# Design review: a minibinder for a bacterial dienelactone hydrolase domain-containing protein

Target sequence: MQVGITPDDPRDADTRAHIQPMRALLTPEAAARDANAYVGFLDEHPHVDTRRQIGTAGYCMGGALVLRTAAAVPSRIGAAVSFHGGTLATDKADSPHQLIARSKASYLIAIADNDDKQNPDDKTKLRAAFDAAGRPAEIEVYEGAQHGWCPTDSKAFHPVQAERAWGRMLALFSSALA

Starting binder, 65 residues: VRELSPSDFDPDSDDDDSVEFDLPPTPIPIRRVRVVKLDGEDALVPVSGFPDGMPVQALIARRKP

Modelled complex:
């Protein structure tokens, strides 16, 4: 995958220096404002079928953004996909997993193997939040896949596991956006 | 129109398939969509015209029949 929405691995020192100012711009308030603007554009577009739900997918930092988008426009977001999103379930009041209850989407949470080892409780907290909200969710730790495994231009690109994760997203979009 | 691929989520992709529409002014410069196939049906993926290239999520919506 070649996407400009998922920059280089944020754990690399040079990447961290470049993306720190960009991360500061990705506040919860900005994410909600942007979500409403994108959904508004689609809902006013003459060729969009507004009777059917919108899907969203995000990589790395974009993983948290899809949870925020689904919560910001719950009437319109039917599917949300996180590819190797870090920090989805933190102790902070604005943690993305706290927003699941506001959403009506079905979810795919594709977790990198090394992210899971670093924060093994995240998948459990996410499952509990999805179950409490009654939201369908596929949560999977992709064995052998490192953070950043999905974008084709990533140093961590894992072709087999990236294709598998993509296929799971297509299945979700096929059913949830029908 | 080609099947949805990861490059369709890349706002910086040099993809000629995007189509500009004459829409009312919006607070953000989104004027273009890519037309893709999703499960054999046309779908639209917005392309941001915003030059700051923030790492944002991609959205996808089904096209009218």
């Amino acid at each position: 995958m070649q996407v400009g929405i998922t920059p280089d691995d944020p754990r690399d020192a040079d990447t961290r220096a470049h993306i720190q100012p960009m991360r500061a711009l990705l506040t919860p308030e900005a994410a909600a404002r942007d979500a409403n603007a994108y959904v508004g554009f689609l809902d006013e577009h003459p060729h969009v079928d507004t009777r059917r739900q919108i899907g969203t997918a995000g990589y790395c930092m974009g993983g948290a953004l899809v949870l925020r988008t689904a919560a910001a426009v719950p009437s319109r977001i039917g599917a949300a996909v996180s590819f190797h999103g870090g920090t989805l379930a933190t102790d902070k009041a604005d943690s993305p997993h706290q927003l699941i209850a506001r959403s009506k989407a079905s979810y795919l949470i594709a977790i990198a193997d090394n992210d899971d080892k670093q924060n093994p409780d995240d998948k459990t907290k996410l499952r509990a939040a999805f179950d409490a909200a009654g939201r369908p969710a596929e949560i999977e730790v992709y064995e052998g896949a490192q953070h950043g495994w999905c974008p084709t231009d990533s140093k961590a690109f894992h072709p087999v596991q990236a294709e598998r994760a993509w296929g799971r997203m297509l299945a979700l979009f096929s059913s949830a956006l029908a | 129109v080609r099947e949805l691929s990861p490059s369709d989520f890349d706002p910086d992709s040099d993809d000629d398939d995007s189509v500009e529409f004459d829409l009312p002014p919006t607070p953000i410069p989104i004027r273009r969509v890519r037309v893709v196939k999703l499960d054999g049906e046309d779908a639209l993926v917005p392309v941001s015209g915003f030059p700051d290239g923030m790492p944002v999520q991609a959205l996808i919506a089904r096209r009218k029949p």

The site on this hydrolase domain centers on the target strand from Ile54 to Tyr59, which pairs with the binder's third strand. On one side lie the target helix bearing Tyr38, Phe41 and Leu42 and the loop from His45 to Asp49. On the other lies the helix bearing Trp166 and Phe173.

Every structure and binding effect described here is computed, not measured. Each round mutates the working design, meaning the best binder so far.

## Round 1: Phe21Leu + Glu41Leu

Binder loop residue Phe21 rests against target His45 and His47, while Glu41, in the binder's second strand, forms a salt bridge with target Arg52. Computationally, the mutant compares unfavorably with the starting design. Leu21 moves to target Phe41, and Leu41 finds no lasting partner. Losing the charge pair is a plausible cost.

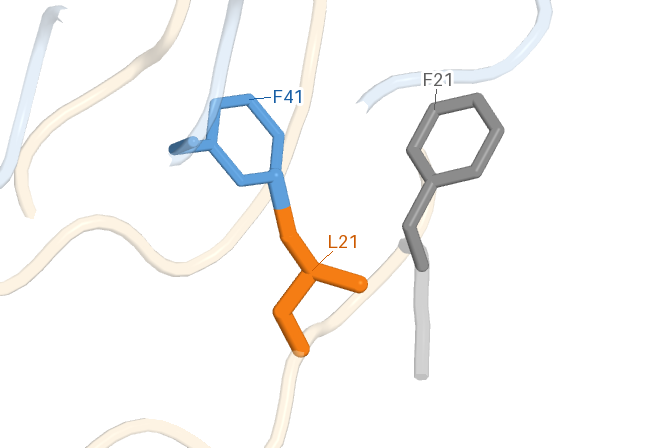
Phe21Leu beside target Phe41, with the old side chain overlaid in gray, the new one in orange and the target in blue. The close-ups each come from a single predicted structure, whose polar contacts are dashed; only those that persist from model to model count as bonds in the text.

## Round 2: Pro6Phe + Ser7His

In the binder's N-terminal loop, Pro6 lies against target Trp166, and Ser7 has no stable contact. When these mutations are introduced, predicted binding weakens. Phe6 reaches target Phe83 and Cys150 as well as Trp166, while His7 stays free. The contacts do not explain the loss, though proline's rigidity may matter.

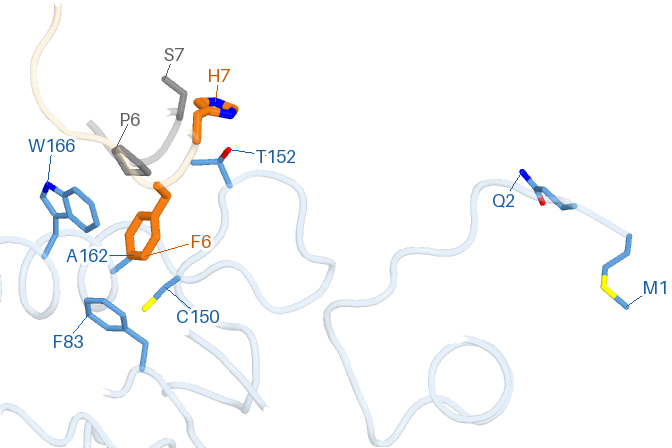
Pro6Phe + Ser7His with target Phe83, Cys150 and Trp166.

## Round 3: Phe9Ala + Ile28Val + Ala58Ile

Binder loop residue Phe9 nestles among target Ala57, Tyr59, Trp166 and Met169. Binder Ile28 touches target Ala37 and Tyr38, and binder Ala58 pairs with the target strand. For this binder, the combination is predicted to hinder binding. The pose shifts, with Val28 meeting target Asp34 and Tyr38 and Ile58 keeping the pairing. Ala9 loses contact, suggesting an unfilled hydrophobic pocket.

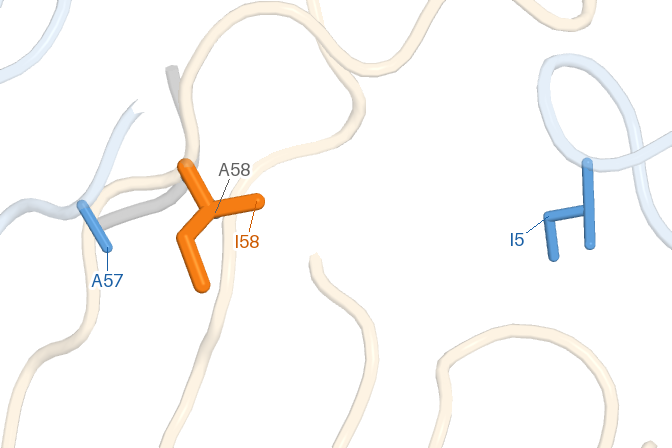
Ala58Ile with target Ile5 and Ala57.

## Round 4: Phe9Gly + Lys64Val

Binder Phe9 fills the pocket by target Trp166, and Lys64, near the binder's C-terminus, lies along target Pro46 to Asp49. This variant is expected to lose a great deal of affinity. Gly9 leaves the pocket empty, Val64 loses the hydrogen bond to target Pro46, and the binder shifts. Lost burial and a floppier loop probably contribute.

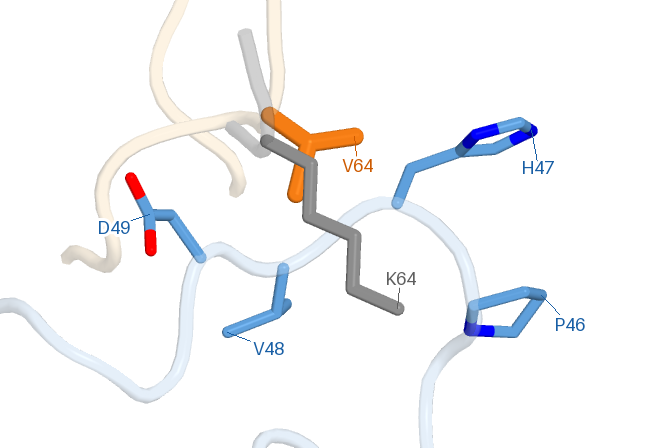
Lys64Val with target Pro46, His47, Val48 and Asp49.

## Round 5: Leu44Pro + Lys64Val

Leu44, in the binder's second strand, touches target His47 and Val48, as does binder Lys64. With these mutations, the modelled complex weakens sharply. Pro44 disengages and the pose changes, although Val64 keeps its backbone bond to target His47. Proline lacks an amide hydrogen and may distort the strand, but the valine's share is unresolved.

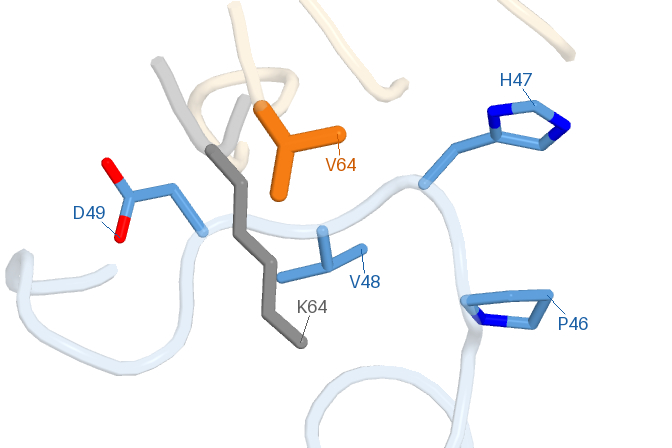
Lys64Val beside the target loop from Pro46 to Asp49.

## Round 6: Ile30Gly + Gln57Asp

Binder loop residue Ile30 leans on target Tyr38 and Phe41, and third-strand Gln57 hydrogen-bonds to target Thr56 and Thr69. Applied to the working design, the pair is predicted to be binding-neutral and is not kept. In a shifted pose, Gly30 loses its contacts while Asp57 bonds to both threonines. The packing at position 30 seems dispensable.

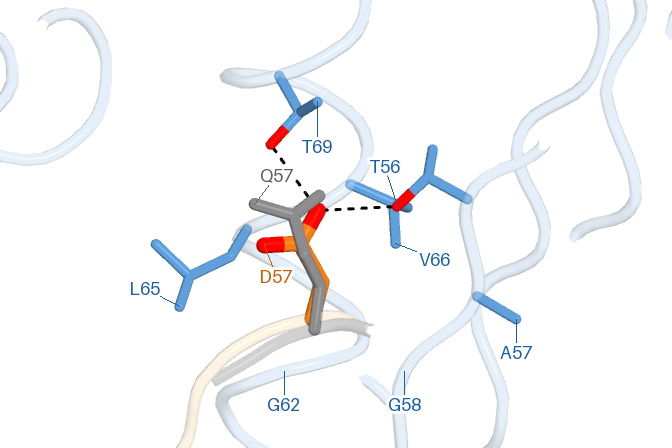
Gln57Asp with target Thr56, Leu65, Val66 and Thr69.

## Round 7: Phe9Ile + Ile30Val + Lys64His

Binder Phe9 sits by target Trp166, binder Ile30 by target Tyr38 and Phe41, and binder Lys64 by target His47. Computationally, the mutant binds comparably to the working design, which stays. Ile9 occupies much the same pocket, Val30 retains both partners, and His64 preserves the backbone bond. Position 9 appears to need hydrophobic bulk more than an aromatic ring.

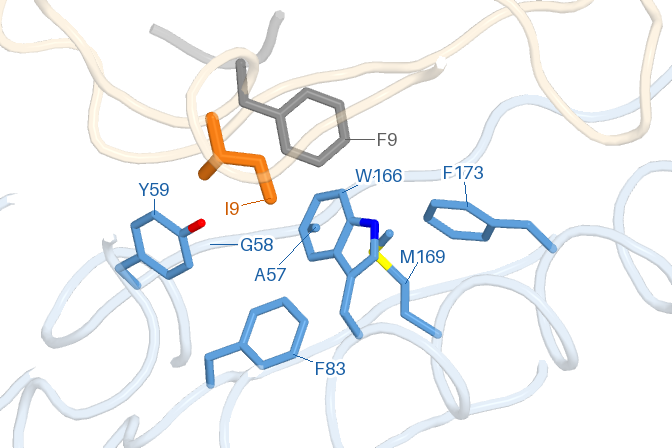
Phe9Ile with target Ala57, Gly58, Tyr59 and Trp166.

## Round 8: Pro6Leu + Leu23Ser + Leu44Asn

Binder Pro6 touches target Trp166, loop residue Leu23 covers target Phe41 and His45, and binder Leu44 meets target His47 and Val48. When all three change, predicted binding weakens. None of the replacements holds a contact, and the binder repositions. Small polar groups are probably poor substitutes for leucine on this largely nonpolar surface.

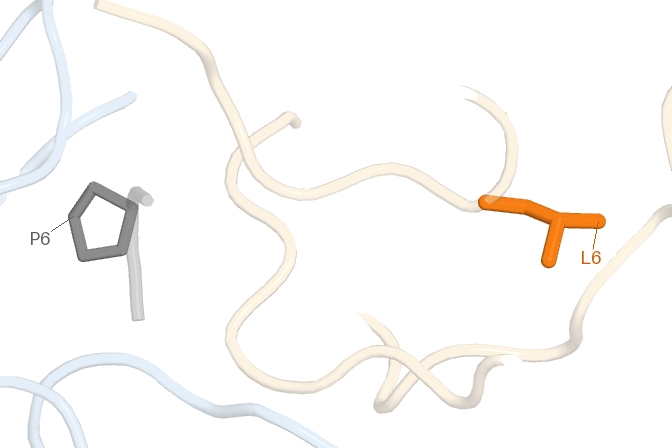
Pro6Leu, with the old binder overlaid on the new pose and no target residue near enough to draw.

## Round 9: Thr26Val + Pro27Ser

Neither of these binder loop residues has a lasting contact with the target. For this binder, the pair is predicted to help binding, and both mutations enter the working design. Val26 rests against target Asp34, while Ser27 hydrogen-bonds to target Arg33 and, through the backbone, to Asp34. Replacing proline supplies a hydroxyl and frees an amide, which likely suits this charged stretch of helix, though neither mutation is tested alone.

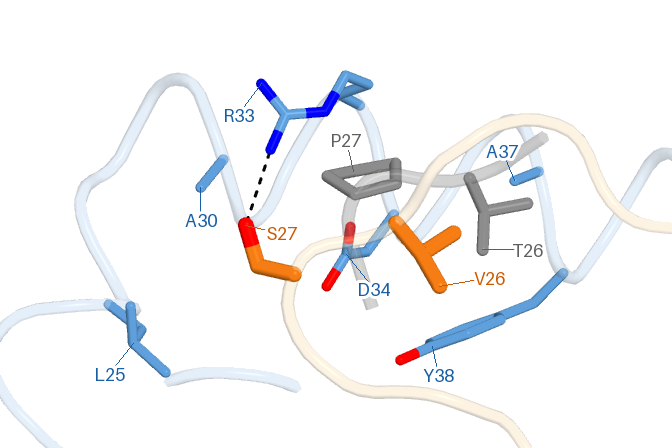
Thr26Val + Pro27Ser, with the old binder overlaid, near target Arg33, Asp34 and Tyr38.

## Round 10: Glu20Val + Met54Val + Ile60His

In the binder's loops, Glu20 is free and Met54 touches target Pro7, Ile19, Met22 and Met61. Third-strand Ile60 meets target Gly55 and Phe173. The variant is expected to match the working design's affinity and is not adopted. Val20 stays free, and Val54 moves to target Arg11. His60 keeps the backbone bond to target Gly55 and the contact with Phe173, which may be enough.

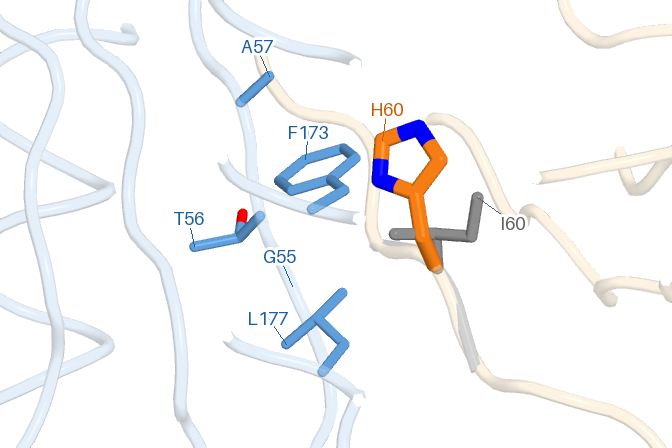
Ile60His with target Gly55, Phe173 and Leu177.

## Round 11: Phe9His + Leu44Ala + Gln57Arg

Binder Phe9 fills its pocket, Leu44 now touches target Leu42, His45 and Val48, and binder Gln57 bridges target Thr56 and Thr69. Owing to these mutations, the modelled complex weakens greatly. The pose shifts, His9 disengages, and Ala44 only grazes the target. Arg57 reaches target Tyr38 but loses the Thr56 bond. Histidine may be too polar for the pocket, though all three changes could contribute.

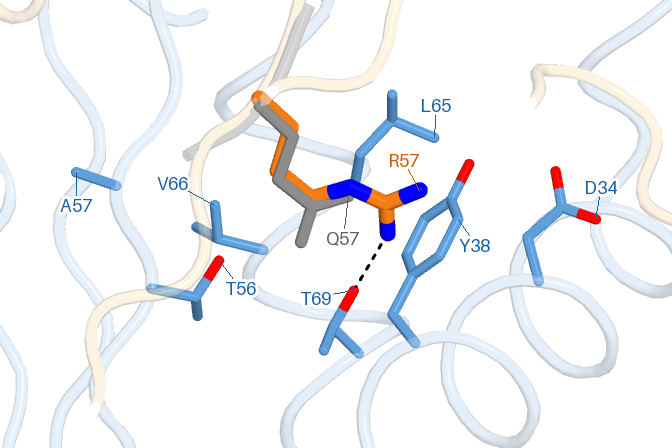
Gln57Arg with target Tyr38, Thr56, Leu65 and Thr69.

## Round 12: Ile28Phe + Arg62Pro

Binder Ile28 touches target Leu26 and makes backbone bonds to Asp34 and Tyr38. Arg62, ending the binder's third strand, bonds to the backbone of target Asp49 and Leu177. Applied to the working design, the pair is predicted to disfavor binding. Phe28 gains target Leu25 but drops the Asp34 bond, and Pro62 keeps target Asp49 but loses Leu177. The missing hydrogen bonds may account for the decline.

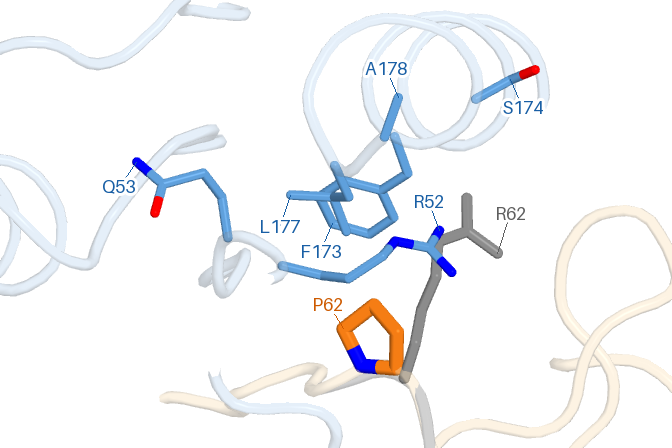
Arg62Pro with target Arg52, Ser174 and Leu177.

## Round 13: Asp10Asn + Leu59Phe + Arg63Leu

Leu59, in the binder's third strand, sits among target Tyr38, Leu42 and Ile54. In the binder's loops, Asp10 is free and Arg63 touches target His47. Computationally, the mutant compares favorably and becomes the working design. Phe59 keeps the leucine's partners and adds target Thr56 and Thr69, Leu63 adds target Val48, and Asn10 stays free. The larger ring plausibly fills the space between strand and helices better, but its contribution is not isolated.

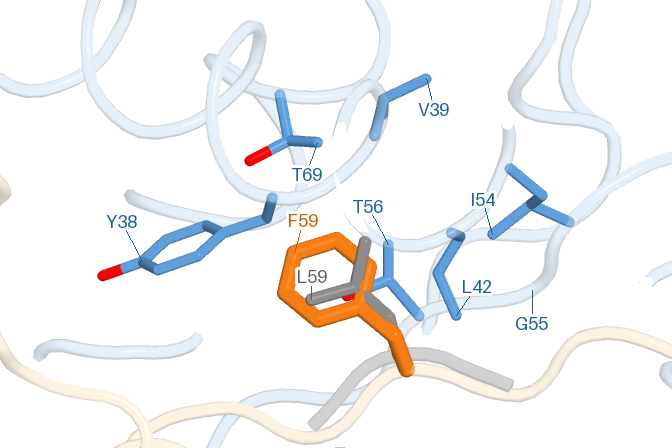
Leu59Phe with target Tyr38, Leu42, Ile54, Thr56 and Thr69.

## Round 14: Ser5Arg + Met54Thr

Binder Ser5 brushes target Trp166, and binder Met54 now lies against target Pro151 and Ser154. When both are replaced, predicted binding is essentially unchanged, and the working design stands. Arg5 remains peripheral, and Thr54 turns to target Gln2. The changing partners of position 54 suggest that it is no fixed anchor.

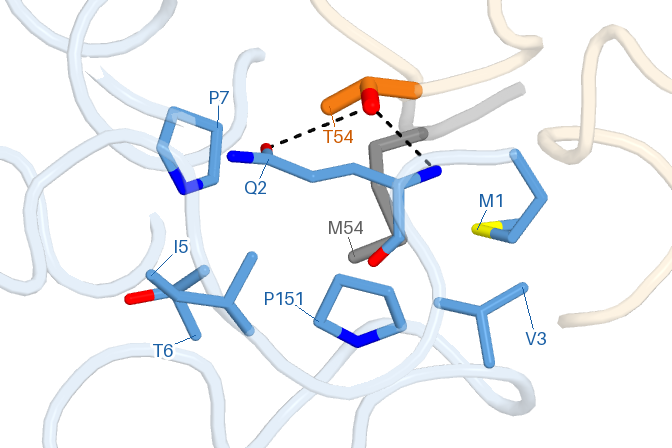
Met54Thr with target Gln2, Ile5 and Pro151.

## Round 15: Pro55Val + Gln57Glu + Ala58Val

Pro55, just before the binder's third strand, touches target Tyr59 and Pro151. Binder Gln57 and Ala58 hydrogen-bond to the target strand. This variant is expected to lose affinity. Glu57 and Val58 keep those bonds, but Val55 loses both partners. Losing the proline's packing or partly burying a charge could be responsible.

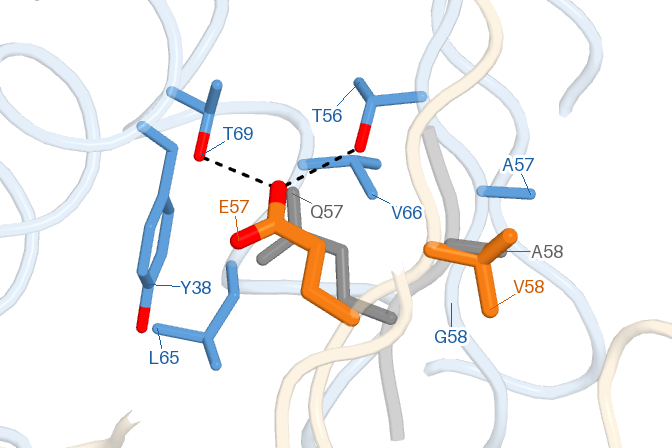
Gln57Glu + Ala58Val with target Thr56, Ala57 and Thr69.

## Round 16: Phe21Val + Ala58Val

Binder Phe21 now rests on target Phe41, and binder Ala58 bonds through its backbone to target Thr56 and Ala57. With these mutations, the modelled complex holds about as before, and neither is kept. Both valines preserve those contacts. This suggests that Ala58Val is not the main cost in round 15.

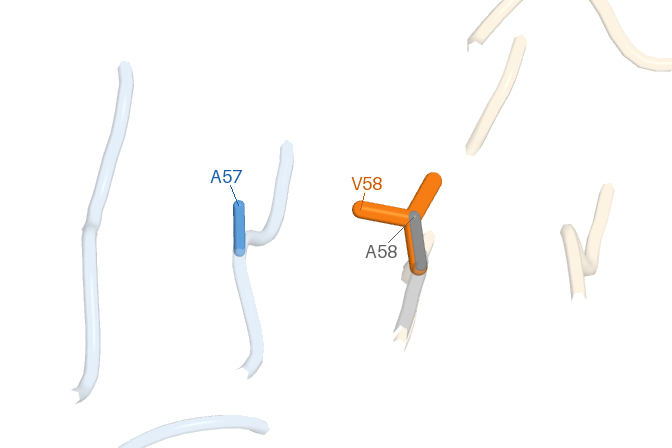
Ala58Val with target Ala57.

## Round 17: Leu4Arg + Val26Ile + Ile60Thr

Binder loop residue Leu4 covers target Trp166 and Leu170. Binder Val26 touches target Asp34 and Tyr38, and binder Ile60 meets target Gly55 and Phe173. Applied to the working design, the set is predicted to disfavor binding. Ile26 and Thr60 keep most contacts, but Arg4 detaches, and binder Pro6 and Phe9 lose packing. A charge at this hydrophobic patch may loosen the whole N-terminal loop.

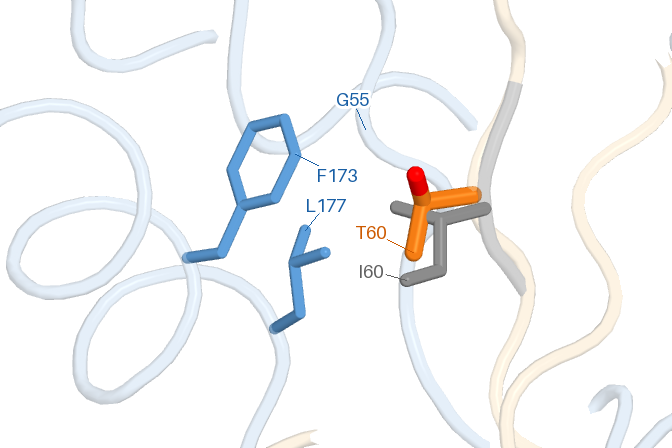
Ile60Thr with target Gly55, Phe173 and Leu177.

## The resulting design

The best design, from round 13, carries Asp10Asn + Thr26Val + Pro27Ser + Leu59Phe + Arg63Leu. It is predicted to bind far better than the start, with a confidently modelled interface.

Final sequence: VRELSPSDFNPDSDDDDSVEFDLPPVSIPIRRVRVVKLDGEDALVPVSGFPDGMPVQAFIARLKP

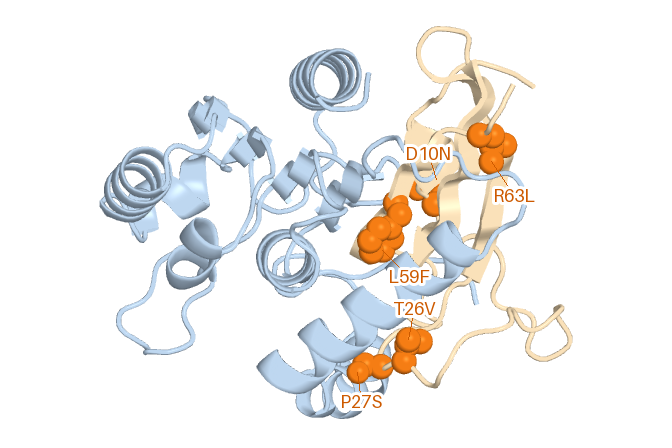
The final complex, with the target pale blue, the binder pale orange and the mutated side chains as orange spheres.

## What this target wants

The predictions favor a binder strand, positions 56 to 62, paired with the target's backbone. It carries a hydrogen-bonding side chain at 57 for target Thr56 and Thr69 and phenylalanine at 59, followed by leucine at 63. They also favor nonpolar residues at binder positions 4, 6 and 9 around target Trp166, with phenylalanine or isoleucine at 9, and binder Val26 and Ser27 beside target Arg33 and Asp34.

Binder positions 21, 30 and 54 appear tolerant. The predictions disfavor variants that put a tiny or polar residue at 9, add charge at 4, or replace binder Pro6, Glu41, Leu44, Pro55 or Arg62. Because every mutation is tested alongside others, these preferences remain inferences.